# Designing a minibinder for 3-methyl-2-oxobutanoate hydroxymethyltransferase

The target is 3-methyl-2-oxobutanoate hydroxymethyltransferase from Cytophagales.

Target sequence: MKKIFFVFIFTIGFSKTTFAQTEEAQIKKTIETFFEGMYKRDTILLKSVLHKDCSLNSVNIKPNQAASQKSESMAGFLKSISSIPANVALEERLMGHKIQIDEALAIDWTPYEFYVNQKLSHQGTNVFTLTKTENTWKIFAIIDTRKR

Starting minibinder, 94 residues: EEIHIDVSGDVTVIFKGYRVEFTKDPEDNELRVRIYNKDGEEVADVTIYDDDLDGVLPFLFFNKKGNLQIFIVLDDGWALITVDEDDNVTAKKF

Predicted starting complex, target first:
């Protein structure tokens, strides 16, 4: 008869680690929901995770040329996503997350590959900037590099 | 069903009775798309500006309404050309 009383000592350093893991999980879920909205052409779902003042920018990288930058309005982005025919499959493959959090501010650095109908279109890195409003993380800026 | 095309040069595609010609003009950064219907008549002559023609990816398919659609991934966005059964053509860039 073995009576082993293990007192669960899960509280040492636990609250700080649990807080960071909980916030990171929420941030990843916000980003996953953003891509789900893109794949489904669901502009309601997209708006649910985008801050109303979210900025959208891209940095185009081409061999032997200076990098170029482009900005896109949220209305233009939503219109362009909703215009993609249902027969076109979109897939963004994220190669990891590097998340840093300061209170109601977060960034997520995500290397990626973007596919259209299983053909590589471009690749690069996303930088998501998120803000926490009313206990919910929303995307406040997206800047990516695009390389072909 | 869909077809994707590698437009490394000038390409002509026969797709379910349509003939679609892709012509690159890299000096002017233009992609020309000419579409001929099943009777051989030219129904579209669309020119699309793009900063990097080497990255252009066109996909051809019919939608549920039976319209020919040409979805073209561009360096900065995409274009969609639609030809309906009455040969009415729309072309939009996003």
């Amino acid at each position: 008869m073995k009576k082993i009383f293990f007192v669960f000592i899960f509280t040492i350093g636990f609250s700080k680690t649990t807080f960071a893991q909980t916030e990171e999980a929420q941030i990843k879920k916000t980003i996953e929901t953003f891509f789900e909205g893109m794949y489904k052409r669901d502009t309601i779902l997209l708006k649910s995770v985008l801050h109303k003042d979210c900025s959208l920018n891209s940095v185009n990288i081409k061999p032997n040329q200076a990098a170029s930058q482009k900005s896109e309005s949220m209305a233009g982005f939503l219109k362009s996503i909703s215009s993609i025919p249902a027969n076109v499959a979109l897939e963004e493959r994220l190669m990891g997350h590097k998340i840093q959090i300061d209170e109601a501010l977060a960034i997520d650095w995500t290397p990626y590959e973007f596919y259209v109908n299983q053909k590589l279109s471009h690749q690069g890195t996303n930088v998501f900037t998120l803000t926490k409003t009313e206990n919910t993380w929303k995307i406040f800026a997206i800047i990516d590099t695009r390389k072909r | 069903e869909e077809i994707h095309i590698d437009v490394s040069g000038d390409v002509t595609v026969i797709f379910k009775g349509y003939r679609v010609e892709f012509t690159k003009d890299p000096e002017d950064n233009e992609l020309r798309v000419r579409i001929y219907n099943k009777d051989g008549e030219e129904v579209a002559d669309v020119t699309i500006y793009d900063d990097d023609l080497d990255g252009v990816l066109p996909f051809l398919f019919f939608n549920k309404k039976g319209n020919l659609q040409i979805f073209i991934v561009l360096d900065d966005g995409w274009a969609l050309i639609t030809v309906d059964e009455d040969d009415n053509v729309t072309a939009k860039k996003f």

All structures and binding outcomes here are computed predictions, untested by experiment.

1. The first design makes two replacements in the starting binder, L80F and F94S. Leu80 rests against target Pro85, and Phe94 covers the target's helical Ser80 and Ser83. The pair underperforms badly in silico, so the starting sequence remains the parent. No reliable bound structure emerges, leaving crowding near Pro85 and the loss of a ring over the helix as possible causes.

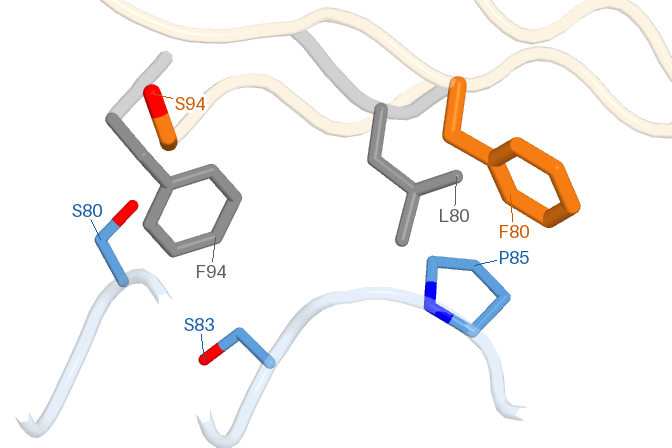
L80F and F94S near target Ser80, Ser83 and Pro85, with old side chains in gray, new ones in orange and target residues in blue. The close-ups each come from a single predicted structure, whose polar contacts are dashed; the text goes by what most predictions agree on, which may be fewer bonds.

2. F61Y and F71M alter neighboring binder rings that share target Pro85 and Val88, with Phe61 also reaching Asn87 and Phe71 reaching Ile84. This design is predicted to bind far more weakly than the parent. Its placement on the target is uncertain. This largely nonpolar patch may object to an added hydroxyl, a flexible chain in place of a ring, or both.

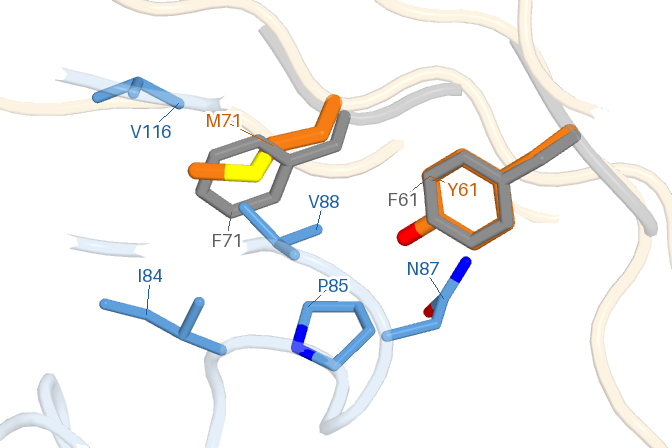
F61Y and F71M beside target Ile84, Pro85, Asn87 and Val88.

3. D51E lengthens a binder loop residue that forms a salt bridge with target Lys70, while L80V shortens the side chain on target Pro85. Predicted binding is essentially unchanged, and the parent stays. Val80 still meets Pro85, whereas Glu51 gives up the salt bridge and only grazes target Lys62. Apparently neither that bridge nor leucine's full length is essential.

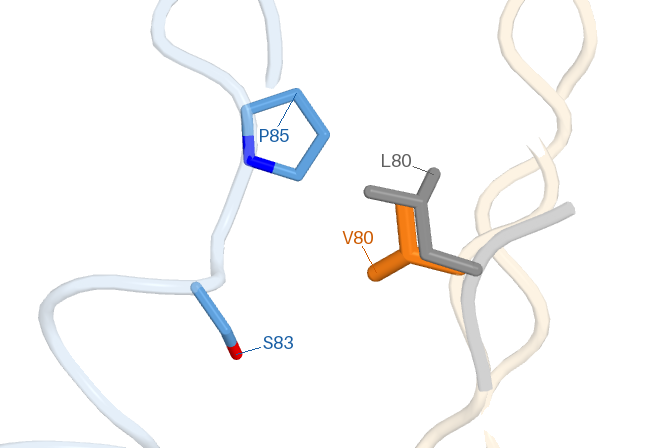
L80V next to target Ser83 and Pro85.

4. Next come F71Y and L74F. Binder Phe71 lies against target Ile84, Pro85 and Val88, and Leu74 makes a backbone hydrogen bond to target Arg148. The calculation strongly disfavors the combination. It yields no dependable complex, so the contacts cannot say whether the hydroxyl or the bulkier residue at 74 is responsible.

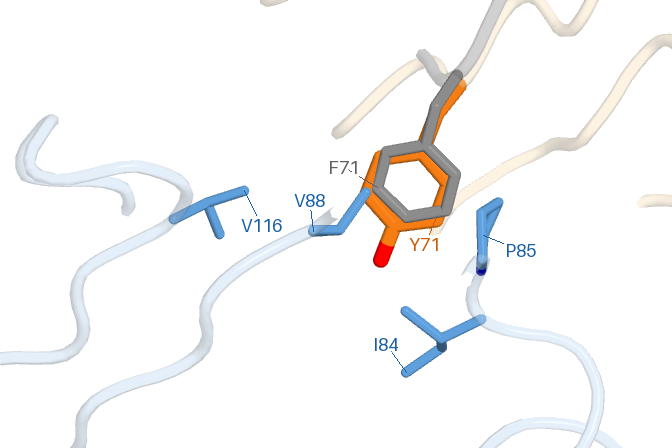
F71Y among target Ile84, Pro85, Val88 and Val116.

5. F59Y and V73F enlarge two binder residues that touch target Val116, with Phe59 also contacting target Asn117 and Lys119. Together they are predicted to diminish binding sharply. No convincing bound arrangement is found. Both side chains grow around the same valine, which makes overpacking a reasonable guess.

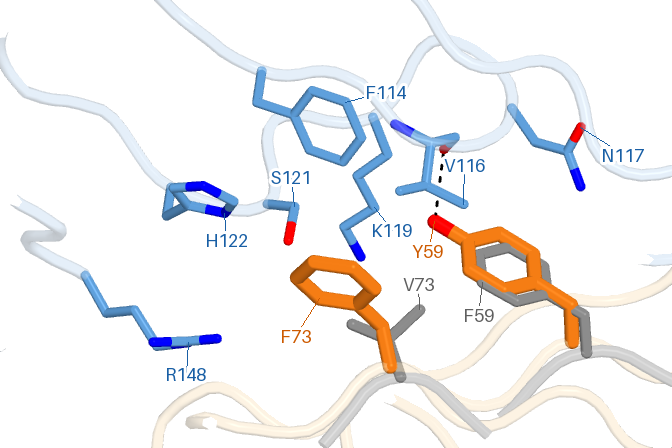
F59Y and V73F with nearby target residues, including Phe114, Val116, Asn117 and Lys119.

6. F71Y returns at the target's Ile84, Pro85 and Val88 patch, now with D75E. Binder Asp75 forms salt bridges with target Lys62 and Arg148, plus a backbone hydrogen bond to the latter. This design outperforms the parent in silico, and both replacements carry forward. Tyr71 keeps the old ring's contacts, while Glu75 retains the Lys62 bridge and lies along target Asn60 and Arg148. Binder Asp50 now pairs with Arg148, and binder Trp78 gains a hydrogen bond to target Ser80 and packing against Ser83. The longer acid may let the charged groups settle more comfortably, though neither replacement can be credited alone. Since tyrosine can fit at 71, L74F becomes the likelier problem in design 4.

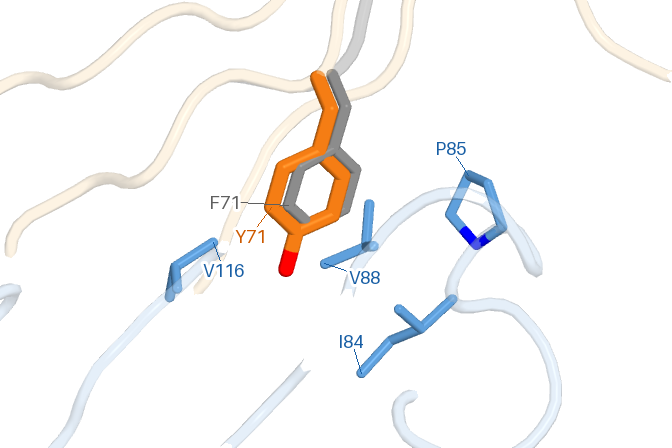
F71Y against target Ile84, Pro85, Val88 and Val116.

7. E2V and D76N each remove a negative charge from a binder loop. Glu2 touches and hydrogen-bonds to target Asn117, and Asp76 leans on target Lys70, with no salt bridge in this parent. The pair is predicted to boost binding, and the design becomes the parent. Asn76 stays against Lys70 and adds a hydrogen bond to target Asn60, while Val2 only brushes target Asn87 and Asn117. Elsewhere, binder Phe62 gains a backbone hydrogen bond to Asn87, and binder Asp52 meets target Lys62. An amide can donate as well as accept hydrogen bonds, which may suit Asn60, but V2's neighborhood also changes and could contribute.

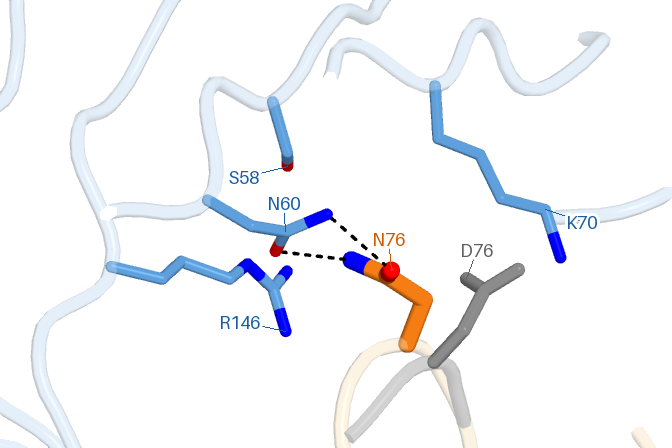
D76N near target Ser58, Asn60, Lys70 and Arg146.

8. D52E lengthens one binder acid, and E75D returns another to its starting length. Asp52 contacts target Lys62 and holds target Arg148 through packing, a salt bridge and a backbone hydrogen bond. Glu75 bridges to Lys62 and touches target Asn60 and Arg148. The design is predicted to bind much more weakly, and no trustworthy complex forms. Net charge is unchanged, which suggests that the reach of these acids matters.

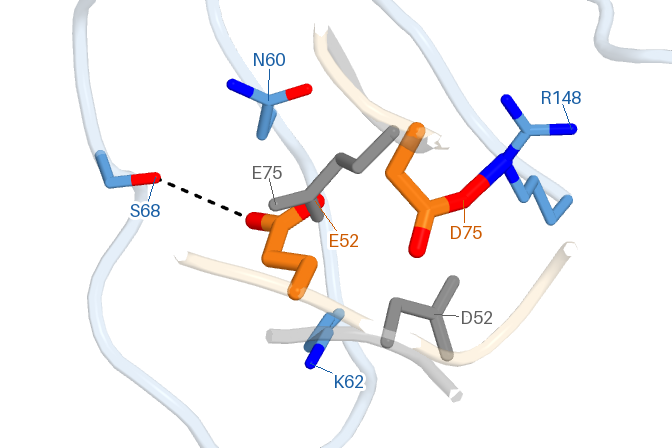
D52E and E75D around target Asn60, Lys62 and Arg148.

9. This design combines L74S with L80F. Binder Leu74 only skims target Arg148, and Leu80 sits on target Pro85. The result is heavily disfavored by the calculation, with no well-defined binding position. Both designs containing Phe80 have now behaved this way while valine was tolerated, hinting that a ring is too large here. Serine at 74 could also weaken the binder's own strand.

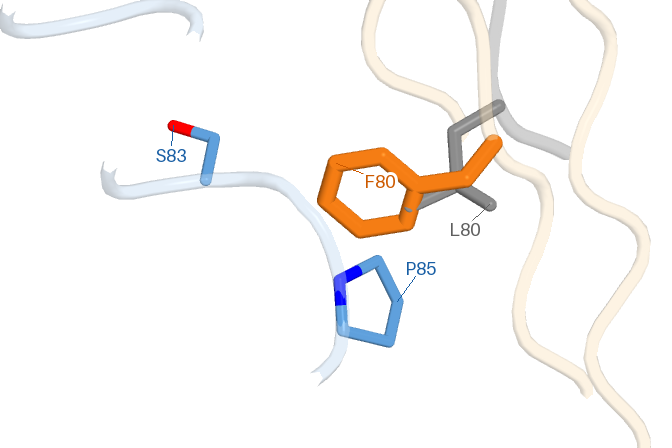
L80F beside target Ser83 and Pro85.

10. F59L replaces the binder ring spanning target Val116, Asn117 and Lys119, and L74M changes the leucine at the edge of target Arg148. In silico, the design underperforms the parent by a wide margin. Leu59 reaches Val116 and Asn117 but misses Lys119. Met74 makes a backbone hydrogen bond to Arg148, while binder Glu75 stops packing against that arginine. Binder His4 picks up contacts with Asn117, including a hydrogen bond to its backbone. The new bonds seem not to make up for the lost packing.

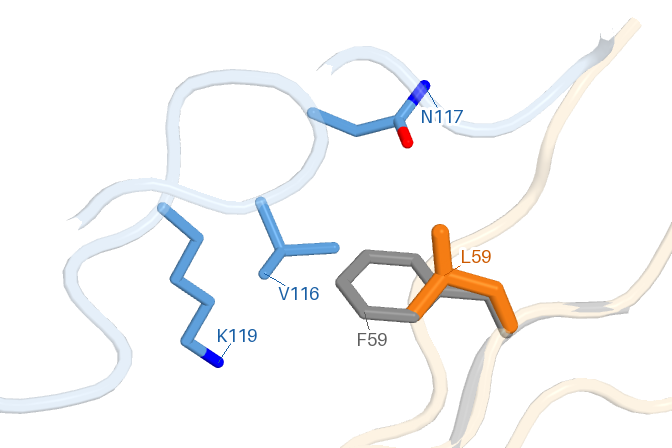
F59L facing target Val116, Asn117 and Lys119.

11. D50R reverses the charge of a binder residue paired with target Arg148, and Y71L replaces the ring on target Ile84, Pro85 and Val88. These changes are predicted to diminish binding greatly. Arg50 finds no lasting partner on the target, and Leu71 touches only Val88. Binder Asp52 and Gly55 lose their bonds to Arg148, although Leu74 and Glu75 gain backbone hydrogen bonds to it. Charge repulsion and thinner coverage of the nonpolar patch are both plausible causes.

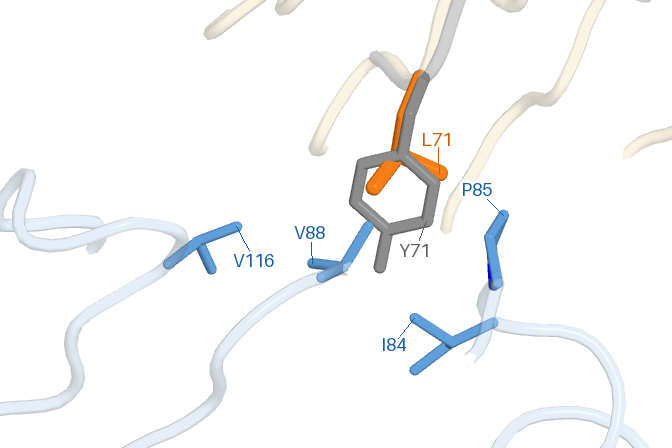
Y71L with target Ile84, Pro85, Val88 and Val116.

12. W78M and F94N change the binder's aromatics along the target helix. Trp78 hydrogen-bonds to target Ser80 and lies across it, Ser83, Ile84 and Pro85, while Phe94 covers both serines. The design is predicted to bind more weakly than the parent. Met78 makes no consistent target contact, and Asn94 scarcely reaches Ser80. Binder Asp52 and Glu75 also lose their packing against target Lys62 and Asn60, respectively. Broad rings probably cover this surface in a way that slimmer side chains cannot.

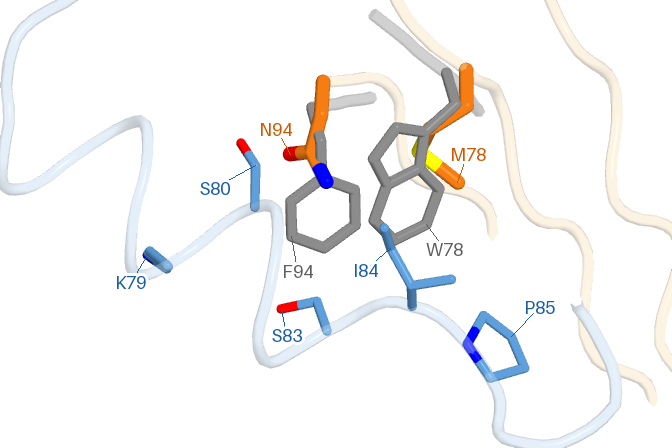
W78M and F94N along target Lys79, Ser80, Ser83, Ile84 and Pro85.

13. D52E appears again, this time with F61R. Binder Asp52 engages target Lys62 and Arg148, and Phe61 nestles against target Pro85, Asn87 and Val88. The calculation strongly disfavors this design and cannot place it with confidence. Arginine is probably a poor match for proline and valine, but Glu52, shared with design 8, is also suspect.

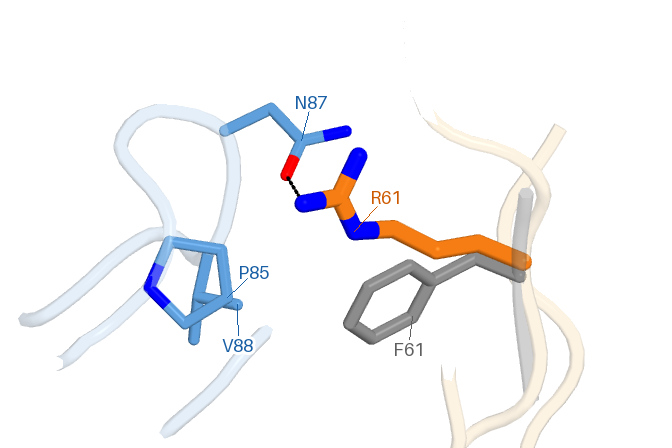
F61R near target Pro85, Asn87 and Val88.

14. L57I and F59V put beta-branched side chains on one binder strand. Leu57 contacts target Lys119 and Ser121, and Phe59 contacts target Val116, Asn117 and Lys119. The pair underperforms severely in silico, leaving no reliable structure to inspect. Valine may be too short to span the phenylalanine's site. Tyrosine, leucine and valine at 59 have all accompanied large predicted losses, though always alongside another replacement.

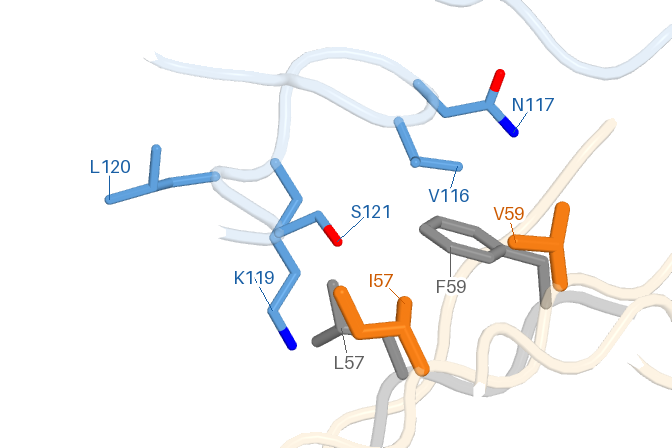
L57I and F59V opposite target Val116, Asn117, Lys119 and Ser121.

15. V2L extends a binder residue in light contact with target Asn87 and Asn117, while F94R replaces the ring over target Ser80 and Ser83. The combination is predicted to diminish binding, and the parent stays. Leu2 packs against both asparagines, but binder Phe62 loses its backbone hydrogen bond to Asn87. Arg94 keeps only Ser80, and binder Trp78 slips off target Pro85. The added packing at position 2 seems not to offset these losses.

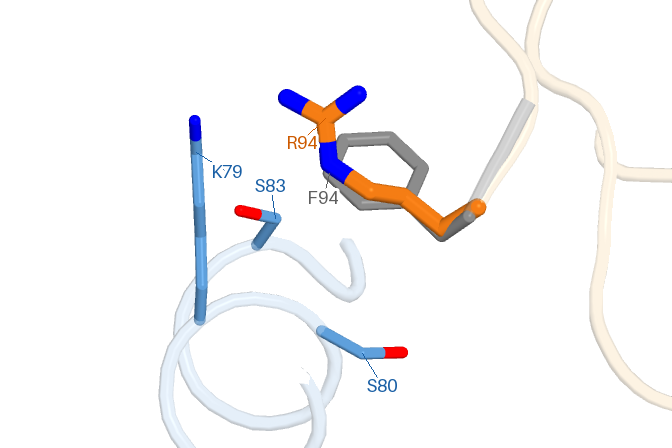
F94R beside target Lys79, Ser80 and Ser83.

The best design overall is design 7, which carries E2V, F71Y, D75E and D76N. It has a confidently modelled interface and is predicted to bind far more tightly than the starting binder.

Final sequence: EVIHIDVSGDVTVIFKGYRVEFTKDPEDNELRVRIYNKDGEEVADVTIYDDDLDGVLPFLFFNKKGNLQIYIVLENGWALITVDEDDNVTAKKF

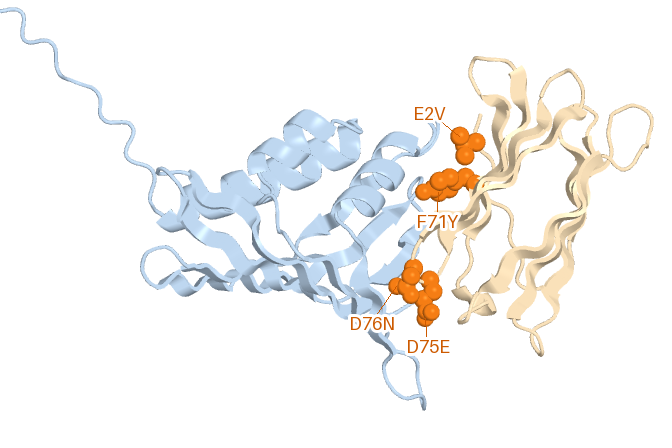
The final complex, with the target in pale blue, the binder in pale orange and side chains that differ from the start as orange spheres.

For this target, the predictions favor a binder sheet rich in aromatic side chains. Phe61 and Tyr71 cover the target's Ile84 to Val88 loop, and Trp78 and Phe94 lie along the helix at target Ser80 and Ser83. Phe59, flanked by aliphatic Leu57 and Val73, meets the target's Val116 to Ser121 stretch. Binder position 80 appears to suit a modest nonpolar residue, either leucine or valine.

Around target Lys62 and Arg148, the predictions favor acids of particular lengths: binder Asp50, Asp52 and Glu75, with neutral Asn76 bonding to target Asn60. Salt bridges to target Lys70 look dispensable. Because the replacements came in pairs, these individual preferences are inferences. Taken together, they argue against trading interface rings for smaller or charged side chains, adding rings at binder positions 73, 74 or 80, lengthening Asp52, or putting a positive charge opposite target Arg148.